# An antibody Fv against a TerB family protein

The target is a TerB family tellurite resistance protein from Cyanophyceae.

Target sequence: MDIQRPNAQPLSPDDELQLSKLKATIERAIADGRITSQELQSIKAVMWADGKVMPQELDLIRTLIHEKIAKDELIYEWY

Starting Fv, with each chain numbered sequentially: VH: QVQLQQSGAELVRPGTSVKISCKASGYDITDYPLGWVKQRPGHGLEWIGDIFLFFDIKNYNEKFKGKATLTADTSSSTAYMQLSSLTSEDSAVYFCATAYDHEAYWGQGTTLTVSS VL: DIQMTQSSSSFSVSLGDRTTITCKASEDLKNYLAWFQQKPGNAPRLLISGASTLQTGVPSRFSGSGSGKDYTLSITSLQTEDVATYYCQQYEKKIPTFGGGTKLEIK

Computed backbone of the complex, before any changes:
């Protein structure tokens, strides 16, 4: 896992596109208040598409998934 | 092939703690949540809690908060459940389980006997 | 927590008979209902998810139905290997809960 230093440089156009793709993928997956294992694997595939994970991508996971599960706004679907 | 292999049976005294292990193979333990289930004769099945390492999430059934502590070690692909302050009510078979690719996989169970 | 009730704790059935097992929830499950089979000494086996979706390798004589708060597992031609305890489980909420189980026995 190749994690870049946060806020050291402005994000490149490719990095901005990557964040936009990830956010859209997460938002589609959580739209109905539930997230499946298939949707989680798709999110992971998008995160790792270029062989590295940015701190900003981890922030999206925290804010859109982890915090929502903690608040009972999102449910992991077991089966 | 996905497999969950649990540690062996335990015979322990009341008031002690025990740590039950669940070793995962055939998949990445960080990518799927792993749950723990208690089964006592005559009491059916009870969900204790689950751990999802990728998101750093643990969920506990309120009944087991303070009793069970869920952890995992990614480097050994092993999940753990520690049960504390053991009483005879903790005597049970304990299972770990995961749902991988729309299928459920369960460990073989670990029998815990708490006897004075 | 969602309470899950299986009103019958056991049935005595003949081989080849049609059998149904019922499960009632305290709240609407929105079809997030699973059925498990457990034989003595073994872990539970997932038979059905989503109220009616048969899992890979489960014989077609098993089926699930129902909606809302009321769900049914059916076995259309009971075989000797079907003697087991059957549990329903809701996974609509963050913490899944199980019914008390229904044991099938041979007459």
């Amino acid at each position: 896992m190749d994690i870049q230093r946060p806020n050291a440089q402005p994000l490149s156009p490719d990095d901005e596109l990557q964040l936009s793709k990830l956010k859209a993928t997460i938002e589609r997956a959580i739209a109905d208040g539930r997230i499946t294992s298939q949707e989680l694997q798709s999110i992971k595939a998008v995160m790792w598409a270029d062989g590295k994970v940015m701190p900003q991508e981890l922030d999206l996971i925290r804010t859109l998934i982890h915090e929502k599960i903690a608040k009972d706004e999102l449910i992991y679907e077991w089966y | 092939q996905v497999q969950l292999q649990q540690s062996g049976a335990e015979l322990v005294r009341p008031g002690t703690s025990v740590k039950i292990s669940c070793k995962a193979s055939g998949y990445d333990i960080t990518d799927y949540p792993l749950g723990w289930v208690k089964q006592r004769p005559g009491h059916g099945l009870e969900w204790i809690g689950d751990i999802f390492l990728f998101f750093d999430i643990k969920n506990y059934n309120e009944k087991f908060k303070g009793k069970a502590t869920l952890t995992a070690d990614t480097s050994s692909s092993t999940a753990y459940m520690q049960l504390s302050s053991l009483t005879s009510e903790d005597s049970a078979v304990y299972f770990c389980a995961t749902a991988y690719d729309h299928e459920a996989y369960w460990g073989q169970g670990t029998t815990l006997t708490v006897s004075s | 927590d969602i309470q899950m009730t299986q009103s019958s704790s056991s049935f005595s059935v003949s081989l080849g008979d049609r059998t149904t097992i019922t499960c009632k929830a305290s709240e609407d499950l929105k079809n997030y209902l699973a059925w498990f089979q457990q034989k003595p000494g073994n872990a539970p086996r997932l038979l059905i998810s989503g109220a009616s979706t048969l899992q890979t390798g489960v014989p077609s004589r098993f089926s699930g139905s129902g909606s809302g708060k009321d769900y049914t597992l059916s076995i259309t031609s009971l075989q000797t290997e079907d003697v087991a305890t059957y549990y329903c489980q809701q996974y609509e909420k963050k913490i899944p809960t199980f019914g008390g189980g229904t044991k099938l026995e041979i007459k």

Every structure and outcome here reflects how a computational model sees the interface, and none is a laboratory measurement.

## Target W78 and the rim of CDR-H2

The first candidate combines heavy-chain D50N in CDR-H2 with light-chain P96K in CDR-L3, and is predicted to bind far more weakly. In the parent sequence, D50 lies against target W78 and P96 grazes the same ring. After the edits, the complex cannot be modelled with confidence. A long, charged lysine may fit poorly beside the tryptophan, but neither edit can be blamed separately.

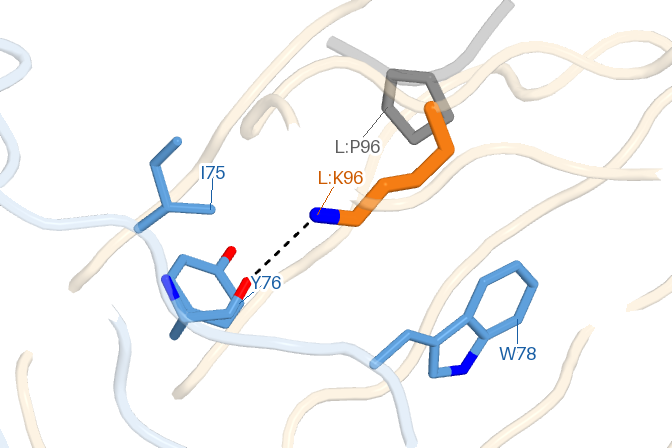
Light-chain P96K near target I75, Y76 and W78, with the old side chain in gray, the new one in orange and target residues in blue. Here and below, any dashes link polar atoms that lie close in one sampled model; the text goes by what most predictions agree on, which may be fewer bonds.

Heavy-chain D56S, in CDR-H2, leaves computed binding about the same. Aspartate and serine both only brush target H66, so the negative charge seems to contribute little. The parent sequence stays.

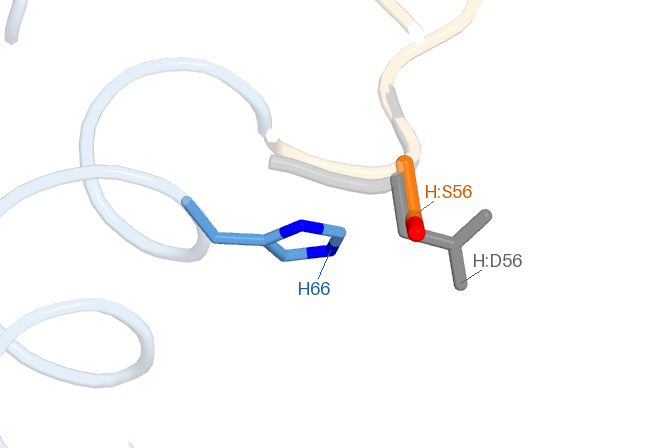
Heavy-chain D56S beside target H66.

With the neighboring edit, heavy-chain I57T, computed binding goes up. Threonine keeps isoleucine's contacts with target H66 and I69. Nearby, heavy-chain F54 gains target L40, and F55 exchanges target I61 for I35 and I69, while heavy-chain Y32 loses its packing with target S37 and Q41. The smaller, more polar side chain may let the loop settle better against the helices. This candidate becomes the parent sequence.

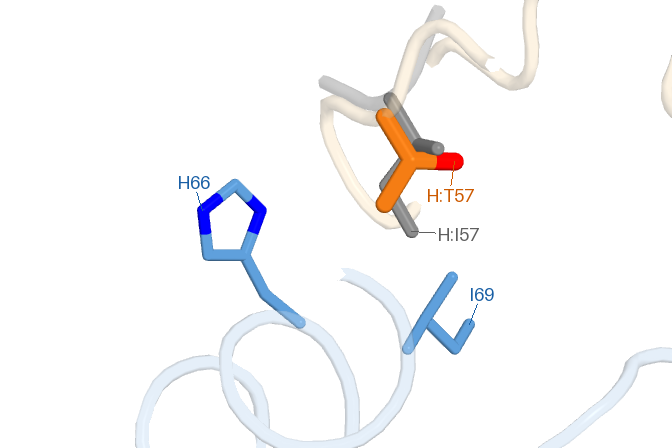
Heavy-chain I57T with target H66 and I69.

## CDR-L3 and the target's hydrophobic face

Light-chain K93R, in CDR-L3, makes no appreciable difference to predicted binding. Both side chains are long and positive, and both make only glancing contact with target I75, as expected of a peripheral position. The edit is not kept.

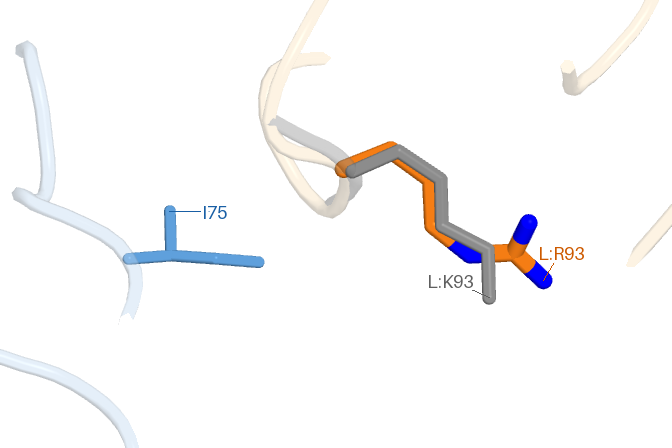
Light-chain K93R near target I75.

A candidate carrying heavy-chain L34M in CDR-H1 and heavy-chain F55I in CDR-H2 is predicted to bind more tightly. Position 34 remains at the fringe of target W78. At 55, phenylalanine spreads across target I35, L40, I65 and I69, whereas isoleucine concentrates on I61 and I65, keeping the backbone hydrogen bond to H66. Heavy-chain Y32 regains target S37 but loses a hydrogen bond to Q41.

A branched aliphatic group may nest better among the target's isoleucines, although methionine could also help from within the antibody. Both edits join I57T in the parent sequence.

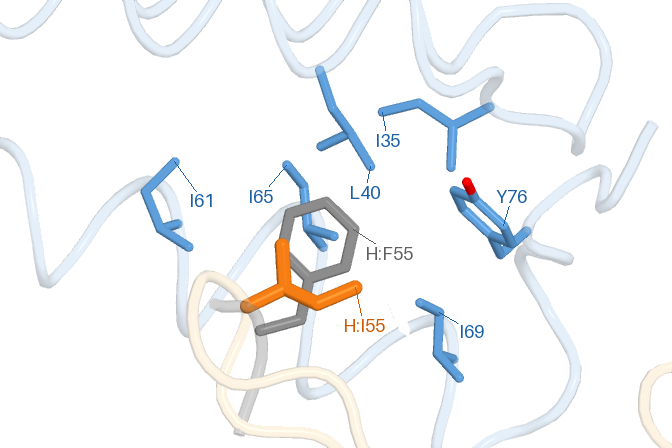
Heavy-chain F55I among target I35, L40, I61, I65, I69 and Y76.

Computed binding goes down when heavy-chain D50S and F52N are introduced together in CDR-H2. Serine still meets target W78, but asparagine hardly reaches target L40 and Y76, which the phenylalanine covers. Heavy-chain T57 also loses target H66 and I69. Removing an aromatic ring from a hydrophobic patch is the likelier cause, though the edits are not tested apart. Neither is retained.

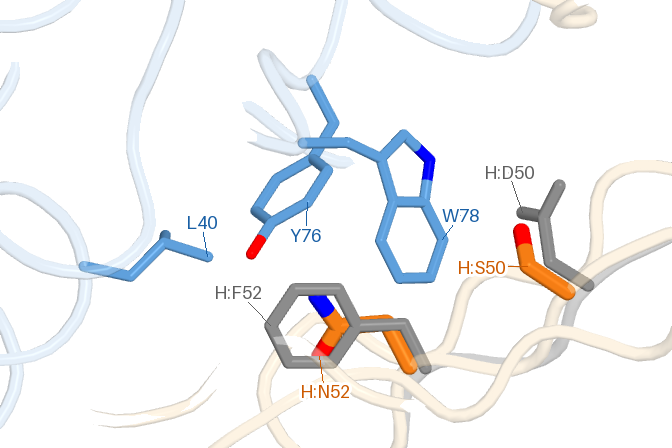
Heavy-chain F52N and D50S with target L40, Y76 and W78.

Next come heavy-chain N59Y in CDR-H2 and heavy-chain T98Y at the base of CDR-H3, and the candidate is predicted to bind much more weakly. N59 skims target I69, but its replacement finds no stable partner, and position 98 stays marginal to target W78. Meanwhile heavy-chain F52 loses target Y76, T57 loses I69, and H102 loses its hydrogen bond to Q38. The added bulk appears to disturb useful neighbors, and the parent sequence stands.

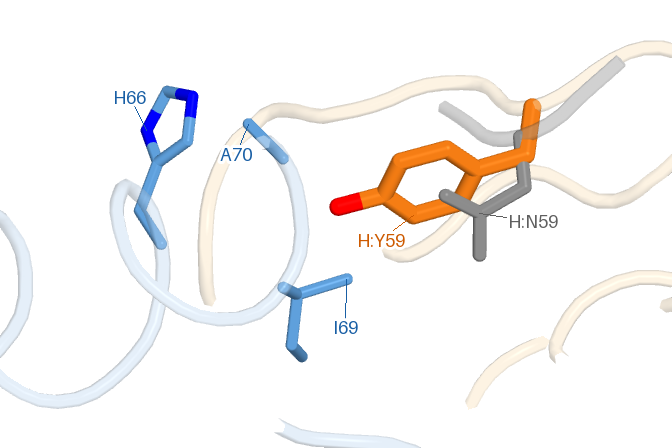
Heavy-chain N59Y near target H66, I69 and A70.

## Around target R34 and Y79

Pairing heavy-chain D56R with light-chain Y32F in CDR-L1 leaves computed binding essentially level. Position 56 now hydrogen-bonds to target H66 through its backbone, which arginine does as readily as aspartate. Phenylalanine gives up the tyrosine's hydrogen bond to target R34 but stays against R34 and E77, suggesting that the ring matters more than its hydroxyl. Neither edit is adopted.

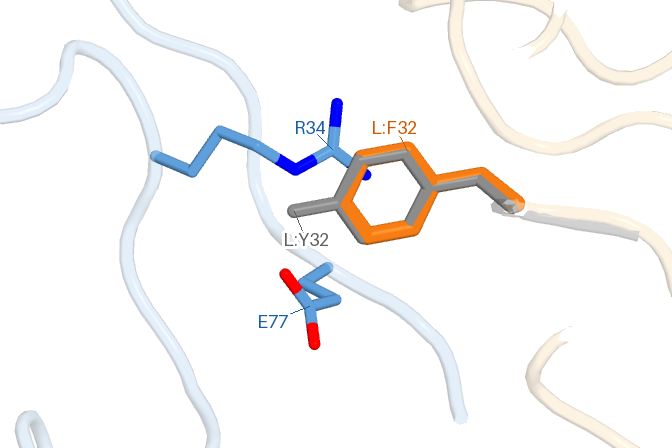
Light-chain Y32F with target R34 and E77.

Light-chain Q89Y, in CDR-L3, sends computed binding down sharply. Glutamine both lies against and hydrogen-bonds to Y79, the target's terminal residue. Tyrosine does neither and only grazes target W78, while light-chain A34 and F36 lose Y79 as well. The larger ring probably crowds the pocket that receives the target's own tyrosine. Q89 stays.

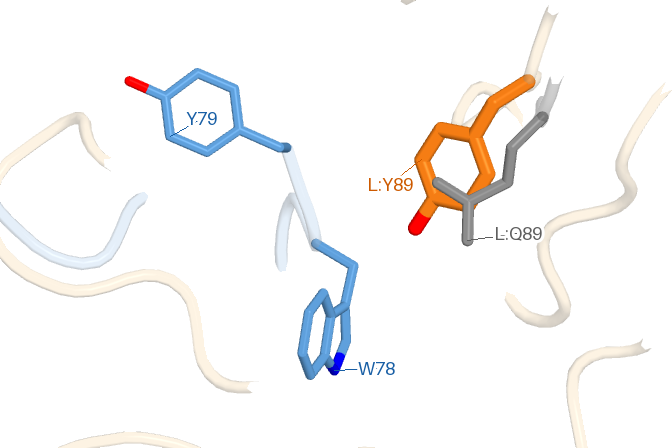
Light-chain Q89Y beside target W78 and Y79.

The candidate with heavy-chain T98L and the light-chain framework edit S49D is predicted to bind more weakly. Leucine, like threonine, scarcely meets target W78, and aspartate keeps serine's contact with target Y79, so the contacts do not explain the decline. Burying a charge beside Y79 could be costly, as could enlarging position 98. Both edits are dropped.

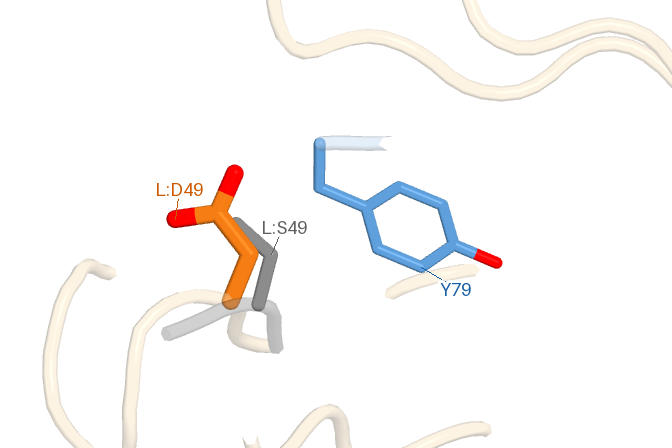
Light-chain S49D beside target Y79.

Heavy-chain A99E in CDR-H3, together with light-chain K93R, yields much the same computed binding as the parent sequence. Alanine sits against target W78 and Y79; glutamate keeps W78, gives up Y79 and hydrogen-bonds to target S37 and Y76. R93 remains peripheral to target I75. The new bonds may only repay the cost of taking a carboxylate out of water and loosening contact with Y79, which light-chain F36 also loses. The pair is not carried forward.

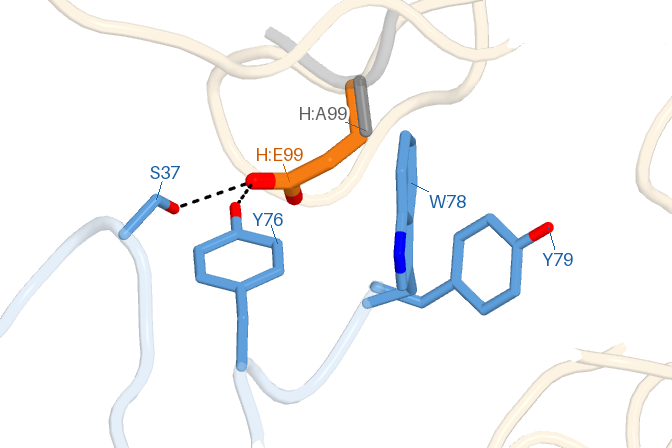
Heavy-chain A99E with target S37, Y76, W78 and Y79.

## CDR-H1 and the base of CDR-H3

With heavy-chain Y32P in CDR-H1, computed binding goes down. Tyrosine rests against target S37 and Q41, whereas proline only brushes target Y76. Heavy-chain D28 and T30 gain polar contacts with target K44, but D31 loses its packing there and T57 loses target I69. Proline restricts the backbone and lacks an amide hydrogen, so it may reshape the loop unfavorably. The parent sequence keeps Y32.

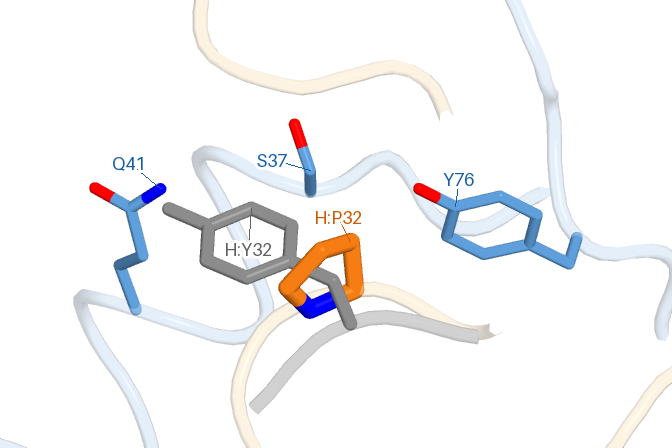
Heavy-chain Y32P near target S37, Q41 and Y76.

On its own, heavy-chain T98Y is predicted to bind more weakly. Threonine's faint contact with target W78 disappears. CDR-H3 makes new contacts with target S37 and Y76, but heavy-chain F52, T57 and H102 suffer the same losses as when N59Y is present. Position 98 thus seems to support the loop's shape, consistent with the declines in every candidate that enlarges it. The steeper fall with N59Y suggests that edit adds its own cost. T98 remains.

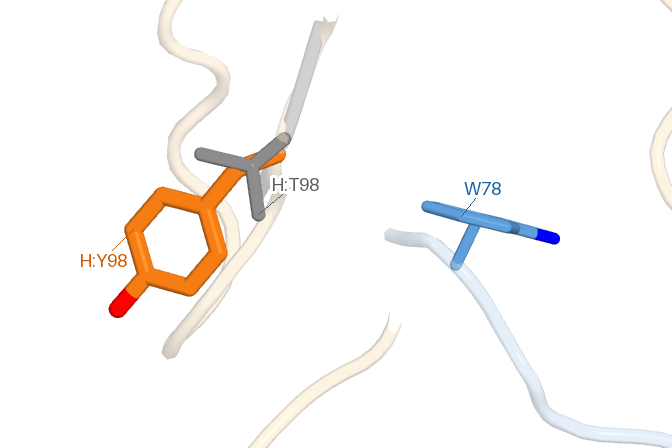
Heavy-chain T98Y near target W78.

## CDR-L3 and its heavy-chain partners

Heavy-chain I55V combined with light-chain Y91P in CDR-L3 brings a large drop in computed binding. Valine, a carbon shorter than isoleucine, only just reaches target I61, I65 and H66. Proline keeps target Y79 but loses the contact with E77 and the backbone hydrogen bond to R34, and light-chain Y32 and Q89 lose packing too. Separate parts of the interface loosen at once, so the cost cannot be divided between the edits. Both are discarded.

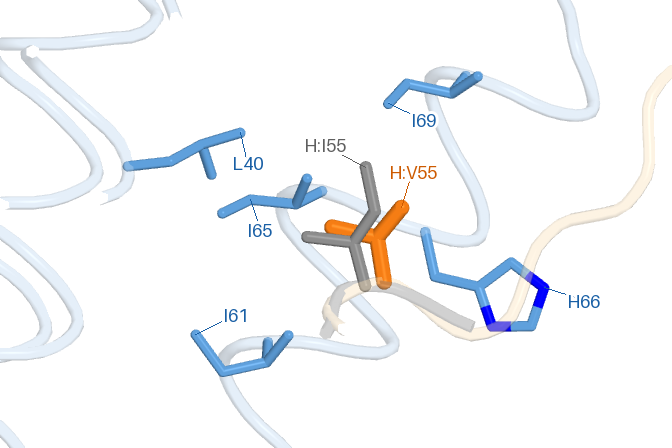
Heavy-chain I55V with target L40, I61, I65, H66 and I69.

Another candidate joins heavy-chain P33Y in CDR-H1 to light-chain K94M in CDR-L3, and is predicted to bind far more weakly. Tyrosine preserves proline's contacts with target Y76 and W78 and adds a hydrogen bond to the W78 backbone. Methionine contacts target I69, I75, Y76 and W78, but forfeits lysine's salt bridge with target D72 and its hydrogen bond to the I69 backbone.

The new contacts may not make up for that polar anchor, or the tyrosine may strain the fit around W78. The parent sequence is unchanged.

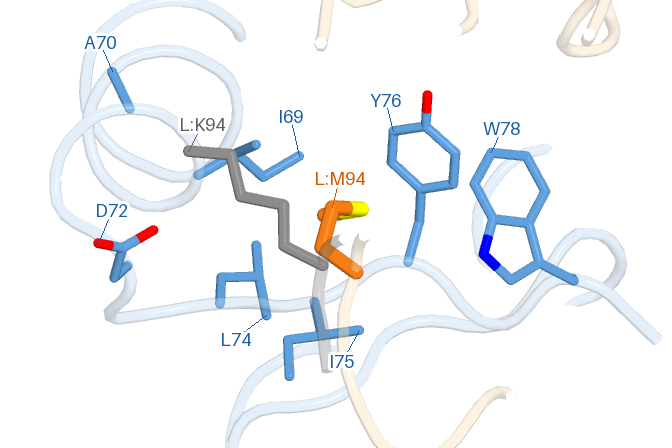
Light-chain K94M with target I69, A70, D72, L74, I75, Y76 and W78.

## Facing target Q41 and K44

Computed binding holds about steady with heavy-chain Y32R. The tyrosine's contacts with target S37 and Q41 vanish, and arginine finds no lasting partner. Heavy-chain Y100 and D101 take up S37, while H102 trades its hydrogen bond to target Q38 for one to the Y79 backbone. The ring therefore looks replaceable, which supports a backbone explanation for the proline result. The edit is not kept.

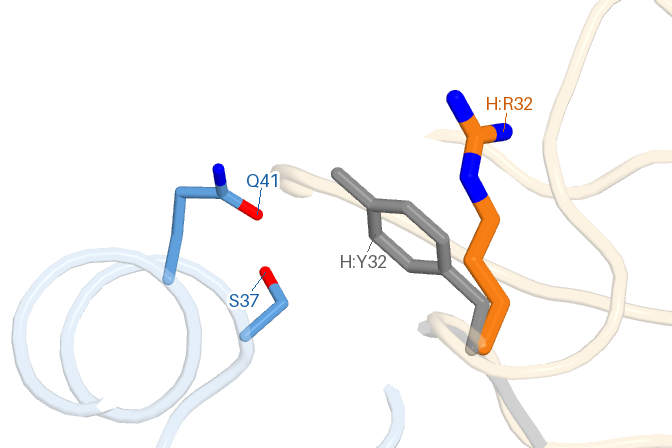
Heavy-chain Y32R near target S37 and Q41.

Heavy-chain D31L, in CDR-H1, is predicted to bind more weakly. Leucine still lies against target K44 but cannot form aspartate's salt bridge. Heavy-chain D28 pairs with K44 instead and Y32 hydrogen-bonds to target Q41, apparently without making up the loss. An acidic group seems to suit this position, and D31 stays.

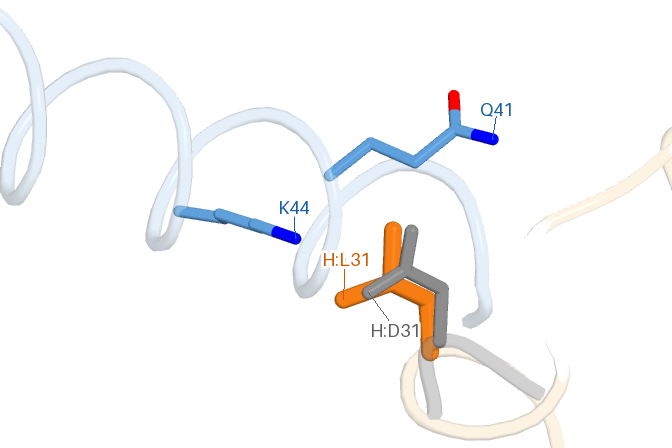
Heavy-chain D31L with target Q41 and K44.

## The assembled interface

The best design carries heavy-chain L34M, F55I and I57T, with the light chain unchanged. Its interface is modelled with confidence, and it is predicted to bind far more tightly than the starting Fv.

Final sequence: VH: QVQLQQSGAELVRPGTSVKISCKASGYDITDYPMGWVKQRPGHGLEWIGDIFLFIDTKNYNEKFKGKATLTADTSSSTAYMQLSSLTSEDSAVYFCATAYDHEAYWGQGTTLTVSS VL: DIQMTQSSSSFSVSLGDRTTITCKASEDLKNYLAWFQQKPGNAPRLLISGASTLQTGVPSRFSGSGSGKDYTLSITSLQTEDVATYYCQQYEKKIPTFGGGTKLEIK

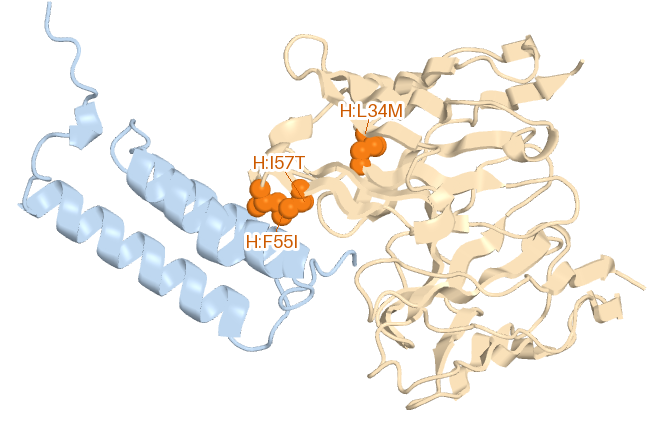
The final complex, with the target in pale blue, the binder in pale orange and side chains that differ from the start as orange spheres.

## What the target asks of a binder

The predictions favor a close fit around the target's aromatic tail. Heavy-chain P33, W47, D50 and A99 surround target W78, while light-chain A34, F36, L46, S49, Q89 and Y91 enclose Y79. Position 89 is better served by a hydrogen-bonding glutamine than by a bulky ring.

Along the target's helices, they favor aromatic heavy-chain F52 and F54 by L40, isoleucine at 55 against I61 and I65, and a compact threonine at 57 by H66 and I69. They also favor complementary charges: heavy-chain D31 for target K44, and light-chain K94 for target D72. The preferences at 52, 55 and 94 rest on paired edits and are less certain. Heavy-chain 56 and light-chain 93 tolerate the substitutions tried, and light-chain 32 accepts either tyrosine or phenylalanine.

The predictions argue against enlarging heavy-chain 98, placing proline at heavy-chain 32, crowding the Y79 pocket and exchanging salt bridges for hydrophobic contact. More tentatively, they disfavor new charges at light-chain 49 and 96 and proline at light-chain 91.